Engineer: The target is a serine protease from Nostocales, possibly just one domain of it: MTHLFKKITCTALTTVTLTVAASAHLNSPVIAQNRGSTADILNAHNKYRKEVGVPPLTWSNTLANNAQQWANYLASQGGNLQHSQNTGQGENLWAGTAGYFSYTQMVDSWGSEKQYFVNGTFPNVSSTGNWYDVGHYTQIIWRKTTQVGCGIARGGGNDILVCRYSPPGNYMGQKVY

The starting minibinder is: MEIILKDAPLMLFEHYSGKTYAKLIVPLEDGSELVIRLRKNDDGTYDVLSSSEFDAEDFIVEKLGEPNTFILKKKEKK

Predicted complex (target, then binder):
Amino acid sequence: MTHLFKKITCTALTTVTLTVAASAHLNSPVIAQNRGSTADILNAHNKYRKEVGVPPLTWSNTLANNAQQWANYLASQGGNLQHSQNTGQGENLWAGTAGYFSYTQMVDSWGSEKQYFVNGTFPNVSSTGNWYDVGHYTQIIWRKTTQVGCGIARGGGNDILVCRYSPPGNYMGQKVY
Amino acid sequence: MEIILKDAPLMLFEHYSGKTYAKLIVPLEDGSELVIRLRKNDDGTYDVLSSSEFDAEDFIVEKLGEPNTFILKKKEKK
């Protein structure tokens, strides 16, 4: 605890103000330039799949169109996340400060859950005891899933990424791979 | 204790449980990042789930009116 406050430079006496230099998304060249392409989304998924020895996903324009419609809806509702219902498709959701994150960073935020992953039978797949800590990652690497498609929209100050998967993963009682 | 976090980008993601989780990324002057893991409450505040630098159970995060500005508050006992 004490070392945290030494790292957070305080320039005011009343409320400790973290001296954060990054208005990165507003005043940074990062904001519009570095999202990447939708190929980066597929490539990042397949990086994680290769690491565990499962076949790569292929892109589905049908899944992508469905994902885009949901992303547009979420953007129109202020940019809060909400899973769709009754699609028969797997779904990963991401939102974050508009213009700050690349597509690869968005997928890597899901992929970072691998640090808690224990291969096994869903839902007993997390060293934390809670599969929700790994559920985005397990969908990415789900062996029986063959296709992915994603859409992106901006609303409420957020970029919003929706990815849909077919066949859906994260089935109770099935092995992740 | 209250700490104002300025210019902090926020990631949000929806979990299987229907809950919204978040990571608040605070760049530090030494070039490292403080990552605060959060769960969004219905009233728009965030419970702190974990941090590398402090005990999560004692804190909440609220968004302030300024863009990308948050306040880290120590919880009242109740």
């Amino acid at each position: 605890m004490t070392h945290l406050f030494k790292k957070i430079t305080c320039t005011a006496l009343t409320t400790v103000t973290l001296t954060v230099a990054a208005s990165a998304h507003l005043n940074s060249p990062v904001i519009a330039q570095n999202r990447g392409s939708t190929a980066d989304i597929l490539n990042a998924h397949n990086k994680y799949r290769k690491e565990v020895g499962v076949p790569p996903l292929t892109w589905s324009n049908t899944l992508a169109n469905n994902a885009q419609q949901w992303a547009n809806y979420l953007a129109s509702q202020g940019g809060n996340l909400q899973h769709s219902q009754n699609t028969g498709q797997g779904e990963n959701l991401w939102a974050g400060t508009a213009g700050y994150f690349s597509y690869t960073q968005m997928v890597d935020s899901w992929g970072s859950e691998k640090q808690y992953f224990v291969n096994g039978t869903f839902p007993n797949v997390s060293s934390t005891g809670n599969w929700y800590d790994v559920g985005h990652y397990t969908q990415i690497i789900w062996r029986k899933t063959t296709q992915v498609g994603c859409g992106i929209a901006r609303g409420g100050g957020n970029d919003i990424l929706v990815c849909r998967y077919s066949p859906p993963g994260n089935y109770m009682g099935q092995k992740v791979y | 204790m209250e700490i104002i976090l300025k210019d902090a980008p926020l990631m949000l993601f929806e979990h299987y449980s229907g809950k919204t989780y978040a990571k608040l990324i605070v760049p530090l002057e030494d070039g490292s990042e403080l990552v605060i893991r959060l769960r969004k409450n219905d009233d728009g505040t965030y419970d702190v789930l974990s941090s590398s630098e402090f005990d999560a159970e004692d804190f909440i995060v609220e968004k302030l009116g300024e863009p990308n500005t948050f306040i880290l508050k120590k919880k009242e006992k109740k």

Analyst: All structures and outcomes here come from computational prediction, so real binding may differ.

Engineer: The first candidate changes binder isoleucine 4 to phenylalanine, in the first strand. The starting design has no reliable placement on the target, so Ile4 has no known partners. Would the binder hold on more firmly?

Analyst: No, less firmly, according to the prediction. The larger aromatic side chain still leaves the placement uncertain, so contacts offer no explanation. The starting design remains the parent.

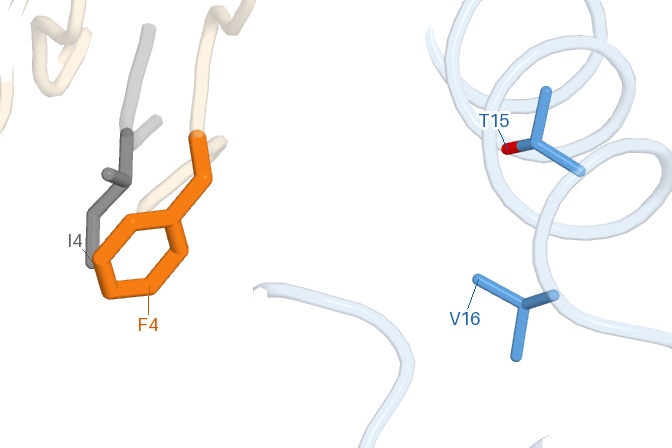
Isoleucine 4 to phenylalanine near target Thr15 and Val16, with the old side chain gray, the new one orange and target residues blue. Dashes in these pictures mark polar contacts in a single prediction; a bond that most other predictions lack is treated as absent in the text.

Engineer: Tighter or looser after leucine 12 to methionine plus phenylalanine 13 to threonine? Both sit in the second strand, without defined contacts.

Analyst: Tighter, as modelled, and this becomes the parent. Met12 rests against target Ala95 and forms a backbone-to-backbone hydrogen bond with it, while Thr13 grazes a patch including target Leu93, Trp110 and His136. A flexible side chain beside a smaller one may let the two proteins' strands pair, though neither mutation can be credited alone.

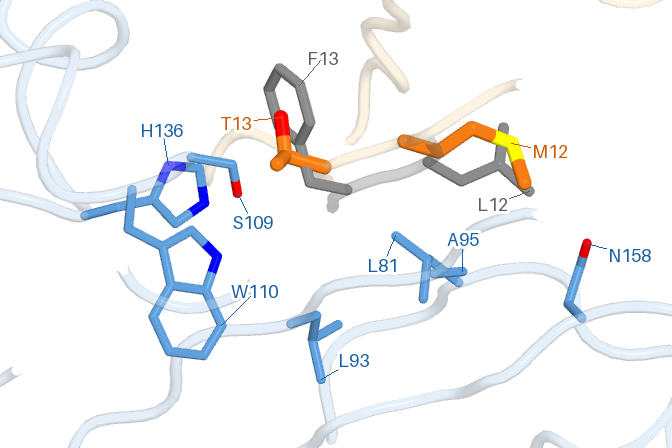
Leucine 12 to methionine and phenylalanine 13 to threonine, with target Leu93, Ala95, Trp110 and His136.

Engineer: Next come methionine 11 to leucine and serine 17 to glutamate. Met11 lies against target Trp94 and Phe101, and Ser17, in a loop, against target Tyr132. Up, down or flat?

Analyst: Predicted binding goes down, and the placement becomes uncertain again. Branching at 11 or a charge at 17 might fit poorly against those rings. Both are dropped.

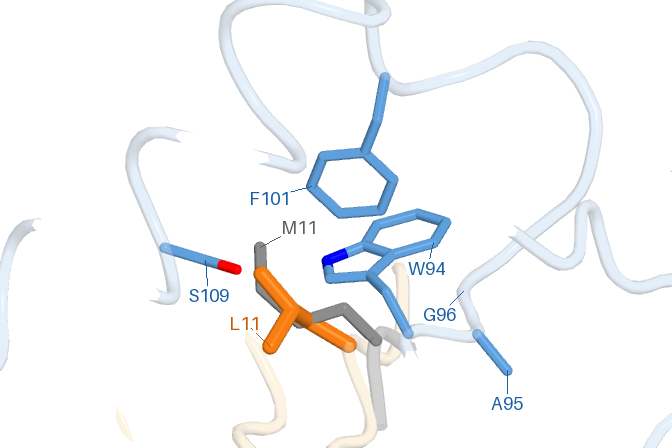
Methionine 11 to leucine, beside target Trp94 and Phe101.

Engineer: How would tyrosine 16 to tryptophan with leucine 34 to valine change the interaction? Tyr16, in a loop, contacts target His83, Trp131 and Tyr132. Leu34, in the fourth strand, brushes target Leu4 and Ile8.

Analyst: It likely wouldn't change it, by the prediction. Trp16 keeps those partners and adds target Glu91, and Val34 meets target Leu4, but binder Phe54 and Phe59 lose target Met1. Gains and losses may cancel. The parent stays.

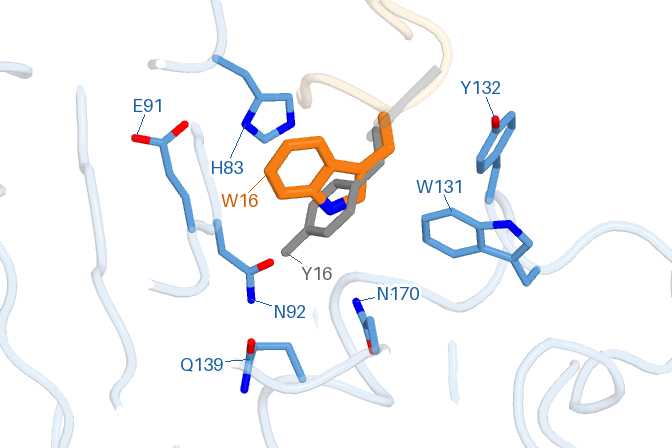
Tyrosine 16 to tryptophan, among target His83, Glu91, Trp131 and Tyr132.

Engineer: Would methionine 11 to glutamine, replacing the side chain against target Trp94 and Phe101, give a firmer hold?

Analyst: Yes, the computed hold is firmer, and we keep it. Gln11 retains both contacts and hydrogen bonds to Trp94. Elsewhere, binder His15 gains a backbone hydrogen bond with target His83, and binder Glu53 a salt bridge with target Lys7. Glutamine probably works by adding a polar tip to a similar reach.

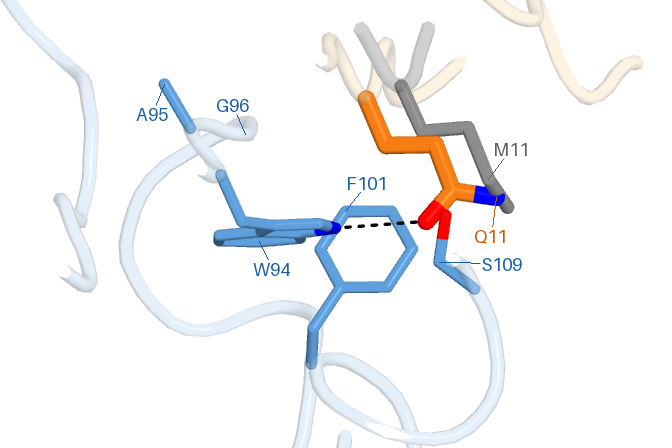
Methionine 11 to glutamine, with target Trp94 and Phe101.

Engineer: Loop residue Asp7 only skims target Leu26. Tighter or looser after aspartate 7 to asparagine?

Analyst: Tighter, in the prediction, so it carries forward. Asn7 settles against target Ala22. A neutral amide is presumably easier than a charge to place beside these nonpolar residues.

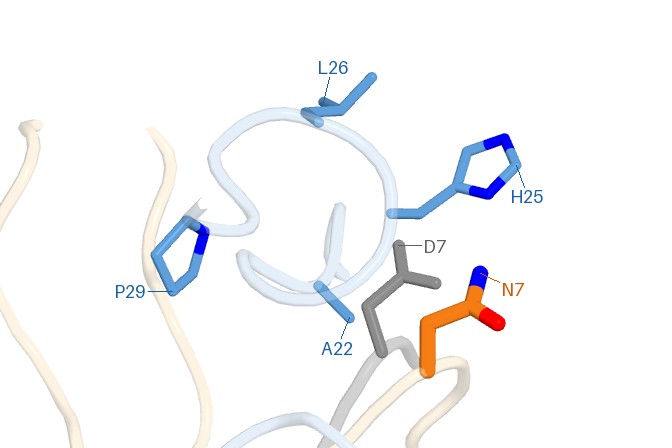
Aspartate 7 to asparagine, near target Ala22 and Leu26.

Engineer: Now asparagine 68 to threonine and phenylalanine 70 to tyrosine. Asn68, in a loop, lightly meets target Thr97, while Phe70, in a strand, has no lasting partner on the target. Up, down or flat?

Analyst: Up, as computed, and both join the parent. Thr68 leans on target Tyr100, Tyr70 remains without a partner, and binder Phe54 contacts target Met1. Threonine's methyl group may suit the aromatic ring, but the mutations aren't tested separately.

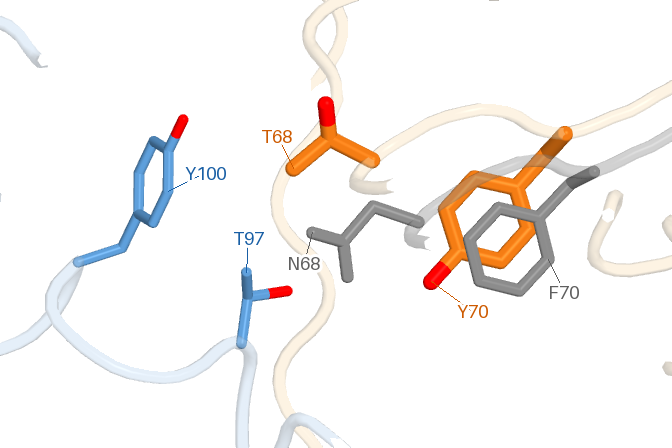
Asparagine 68 to threonine and phenylalanine 70 to tyrosine, with target Thr97 and Tyr100.

Engineer: What would aspartate 55 to glutamate do? This loop residue makes no consistent contact with the target.

Analyst: Little, in the model, and it isn't kept. Glu55 finds no partner either. The binder moves, picking up target Thr9, Leu18 and Thr19 while its Phe54 loses target Met1, with no evident net benefit.

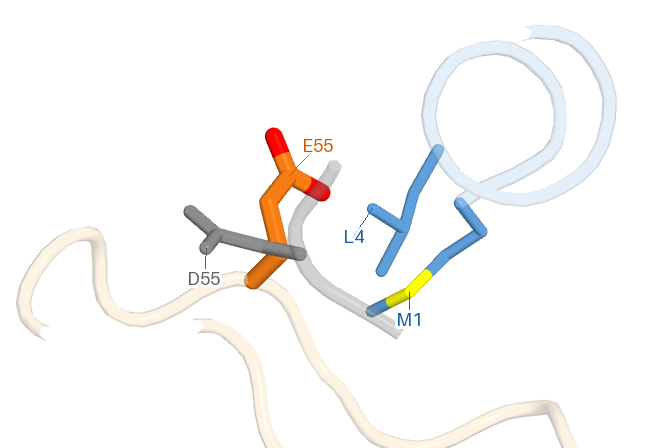
Aspartate 55 to glutamate, near target Met1 and Leu4.

Engineer: Its neighbour Phe54 covers target Met1 and Leu4. Would phenylalanine 54 to leucine make the grip firmer?

Analyst: No, the expected grip is about as firm as before. Leu54 keeps only Leu4, suggesting that a smaller hydrophobic side chain suffices and the Met1 contact matters little. The parent keeps Phe54.

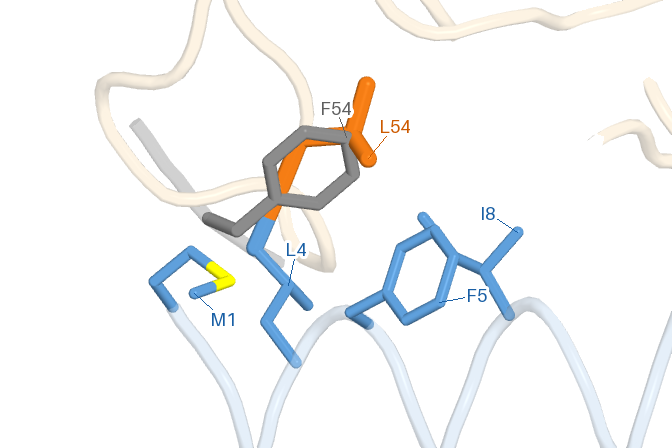
Phenylalanine 54 to leucine, with target Met1 and Leu4.

Engineer: Tighter or looser with methionine 12 to phenylalanine? Met12 has the backbone pairing and close contact with target Ala95.

Analyst: Much looser, by the prediction, so Met12 stays. Phe12 preserves both interactions and binder Tyr16 gains target His83, but binder Glu14 and His15 lose their backbone hydrogen bonds with His83. The rigid ring probably disturbs the fit further along the strand.

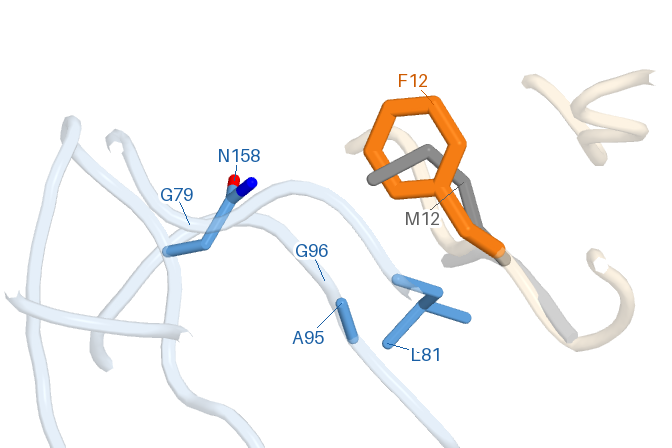
Methionine 12 to phenylalanine, among target Leu81, Ala95 and Gly96.

Engineer: In the current parent, Tyr16 hydrogen bonds to target Asn92 and the backbone of Glu91, and nestles among target Trp131, Tyr132, Gly135 and His136. Up, down or flat after tyrosine 16 to serine?

Analyst: Sharply down in the model, and it is discarded. Ser16 loses those hydrogen bonds and only grazes target His83, Trp131 and Tyr132. The binder repositions, its Glu29 meeting target Thr11. Serine has a hydroxyl, but apparently lacks the bulk and reach this pocket needs.

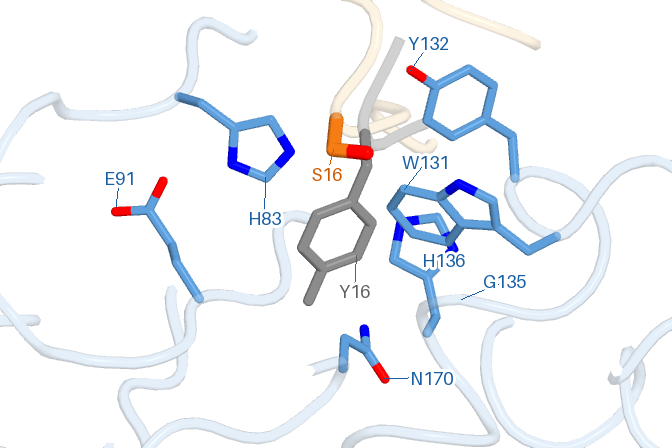
Tyrosine 16 to serine, with target Glu91, Trp131, Tyr132 and His136.

Engineer: Thr13 now sits against target Trp110. How would threonine 13 to isoleucine affect the interaction?

Analyst: It is predicted to weaken it, so Thr13 remains. Ile13 contacts target His136 instead, and the binder shifts. Despite new contacts with target Ile8 and Leu26, binder Tyr16 loses target Gly135 and His136, and binder Ile3 loses target Phe5. Extra bulk at 13 may crowd Tyr16 out of position.

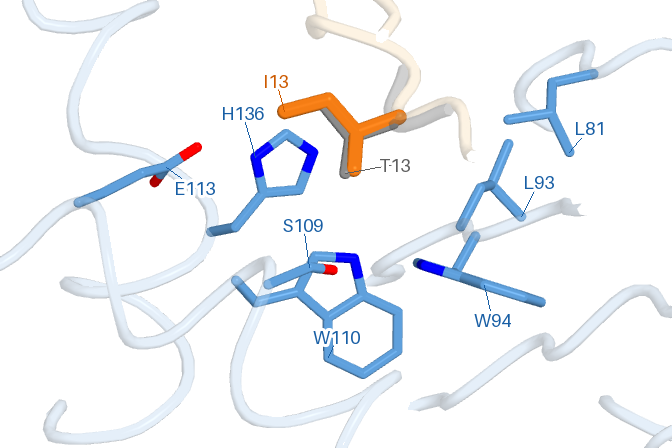
Threonine 13 to isoleucine, near target Trp110 and His136.

Engineer: Take glutamine 11 to aspartate with lysine 40 to tyrosine. Gln11 contacts target Phe101 and hydrogen bonds to Trp94; Lys40, in the fourth strand, hydrogen bonds to target Asn80. A firmer hold?

Analyst: No, far less firm, as computed, and neither is kept. Asp11 still meets both rings and Tyr40 skims Asn80, but both hydrogen bonds vanish. The binder moves, and its Tyr16 trades target His136 for His83. Either lost bond could matter, as could a short, charged side chain against aromatic rings.

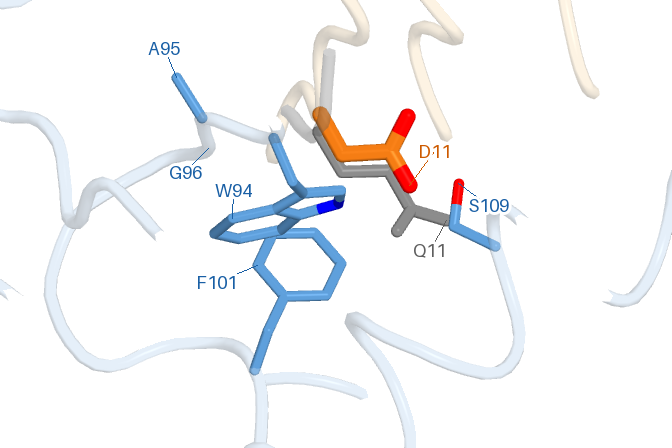
Glutamine 11 to aspartate, beside target Trp94 and Phe101.

Engineer: Tighter or looser after lysine 6 to histidine and tyrosine 16 to phenylalanine? Lys6, in the first strand, has no regular target partner, and Tyr16 hydrogen bonds to target Glu91 and Asn92 from its aromatic pocket.

Analyst: The prediction is much looser, and the parent stands. His6 brushes target Thr11. Phe16 keeps most of the ring contacts but neither hydrogen bond, and as the binder shifts, its His15 loses the backbone bond with target His83. The missing hydroxyl is a plausible cause, though His6 may contribute.

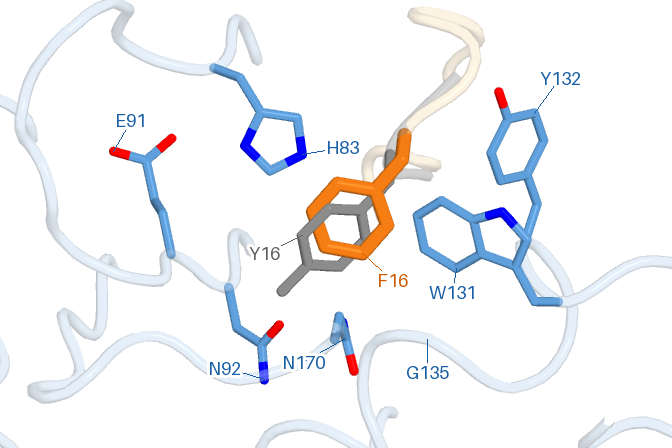
Tyrosine 16 to phenylalanine, with target Glu91, Asn92, Trp131 and Tyr132.

Engineer: What about isoleucine 3 to leucine with glutamate 14 to alanine? Ile3 touches target Phe5. Glu14 lies along target Leu81, His83 and Leu93, with backbone hydrogen bonds to target His83 and His136. Up, down or flat?

Analyst: Far down, as modelled, so both are dropped. Leu3 moves to target Ile8, and Ala14 keeps all of glutamate's partners. However, the binder shifts, and its Tyr16 loses target Gly135, His136 and the bond to Asn92. That may be the cost, but the contacts don't show which mutation causes it.

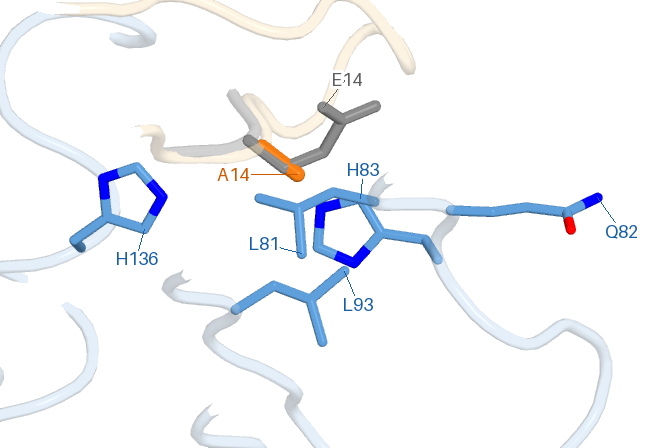
Glutamate 14 to alanine, among target Leu81, His83, Leu93 and His136.

Engineer: How would alanine 56 to leucine change things? Ala56 is in a loop, with no persistent target contact.

Analyst: It is expected to strengthen the interaction, and this becomes the parent. Leu56 only just reaches target Leu4, and binder Phe54 loses target Met1. But binder Ile3 gains target Leu4, binder Leu5 gains target Ile8, and binder Glu29 forms a backbone hydrogen bond with target Thr11. The benefit seems indirect, perhaps from better seating of that hydrophobic helix.

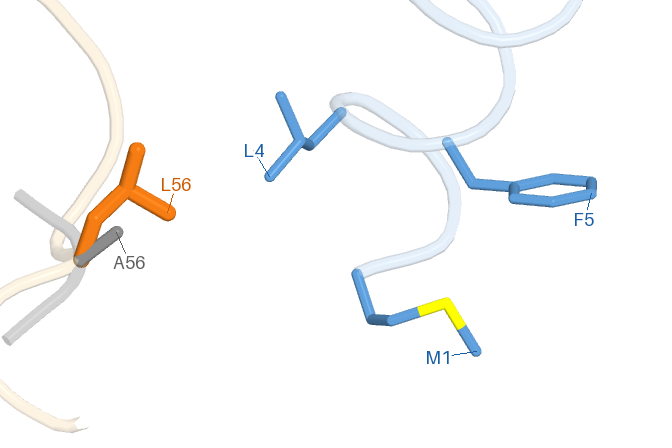
Alanine 56 to leucine, near target Met1, Leu4 and Phe5.

Engineer: Would lysine 6 to isoleucine with threonine 20 to tryptophan give a firmer hold? Lys6 now rests on target Ala12, and Thr20, in the third strand, grazes target Leu81.

Analyst: No, the predicted hold is much weaker, and both are rejected. Ile6 loses contact, while Trp20 presses on Leu81. The binder shifts, its Glu14 and His15 lose their backbone bonds with target His83, and Glu14 leaves target Leu93. The large ring may wedge the strand away, though Ile6 could share the blame.

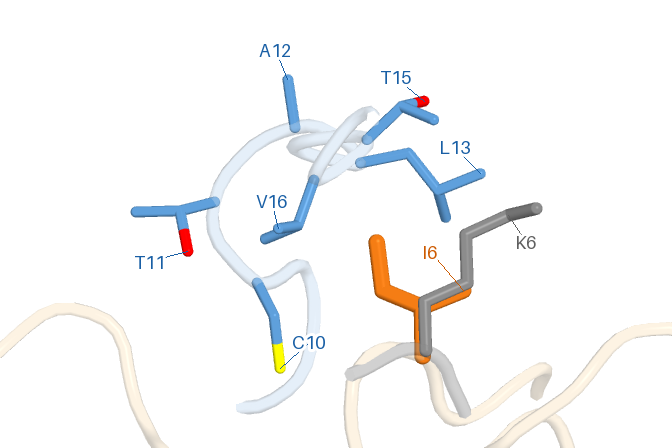
Lysine 6 to isoleucine, near target Thr11, Ala12 and Thr15.

Engineer: Which design comes out best overall?

Analyst: The candidate that adds Leu56, having inherited Asn7, Gln11, Met12, Thr13, Thr68 and Tyr70. Its predicted binding is far better than the start's, and its modelled interface is confident.

Its sequence is: MEIILKNAPLQMTEHYSGKTYAKLIVPLEDGSELVIRLRKNDDGTYDVLSSSEFDLEDFIVEKLGEPTTYILKKKEKK

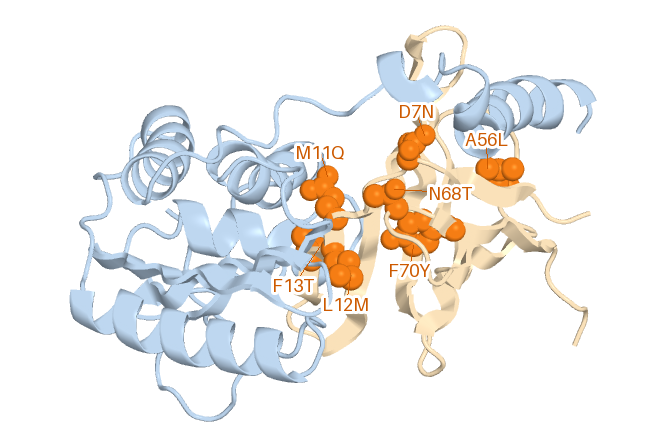
The whole final complex, with the target pale blue, the binder pale orange and side chains that differ from the start as orange spheres.

Engineer: So what does this target want from a binder?

Analyst: The predictions favor a strand anchored through its backbone: binder Leu10 and Met12 pair with target Thr97 and Ala95, and binder Glu14 and His15 bond with target His83. Along it, they favor a long, neutral, polar side chain at 11 for target Trp94, flexible methionine at 12 and small threonine at 13. At 16 they favor tyrosine, whose ring lies among target Trp131, Tyr132 and His136 while it hydrogen bonds to Glu91 and Asn92.

A second patch engages the target's N-terminal helix, with hydrophobic binder residues at 3, 5 and 54 against Leu4 and Ile8, helped by leucine at 56. Binder Asp30 and Glu53 pair with target Lys7, and neutral Asn7 ends up hydrogen bonded to target Thr15. At the edges, binder Thr68 meets target Tyr100, and binder Lys40 bonds to target Asn80.

The predictions argue against a ring at 12, more bulk at 13 and a small residue at 16. Paired mutations also cast doubt on aspartate at 11, phenylalanine at 16 and tryptophan at 20. Above all, they disfavor changes that unseat Tyr16 or break the backbone bonds with target His83, even when the mutated residue keeps its own contacts.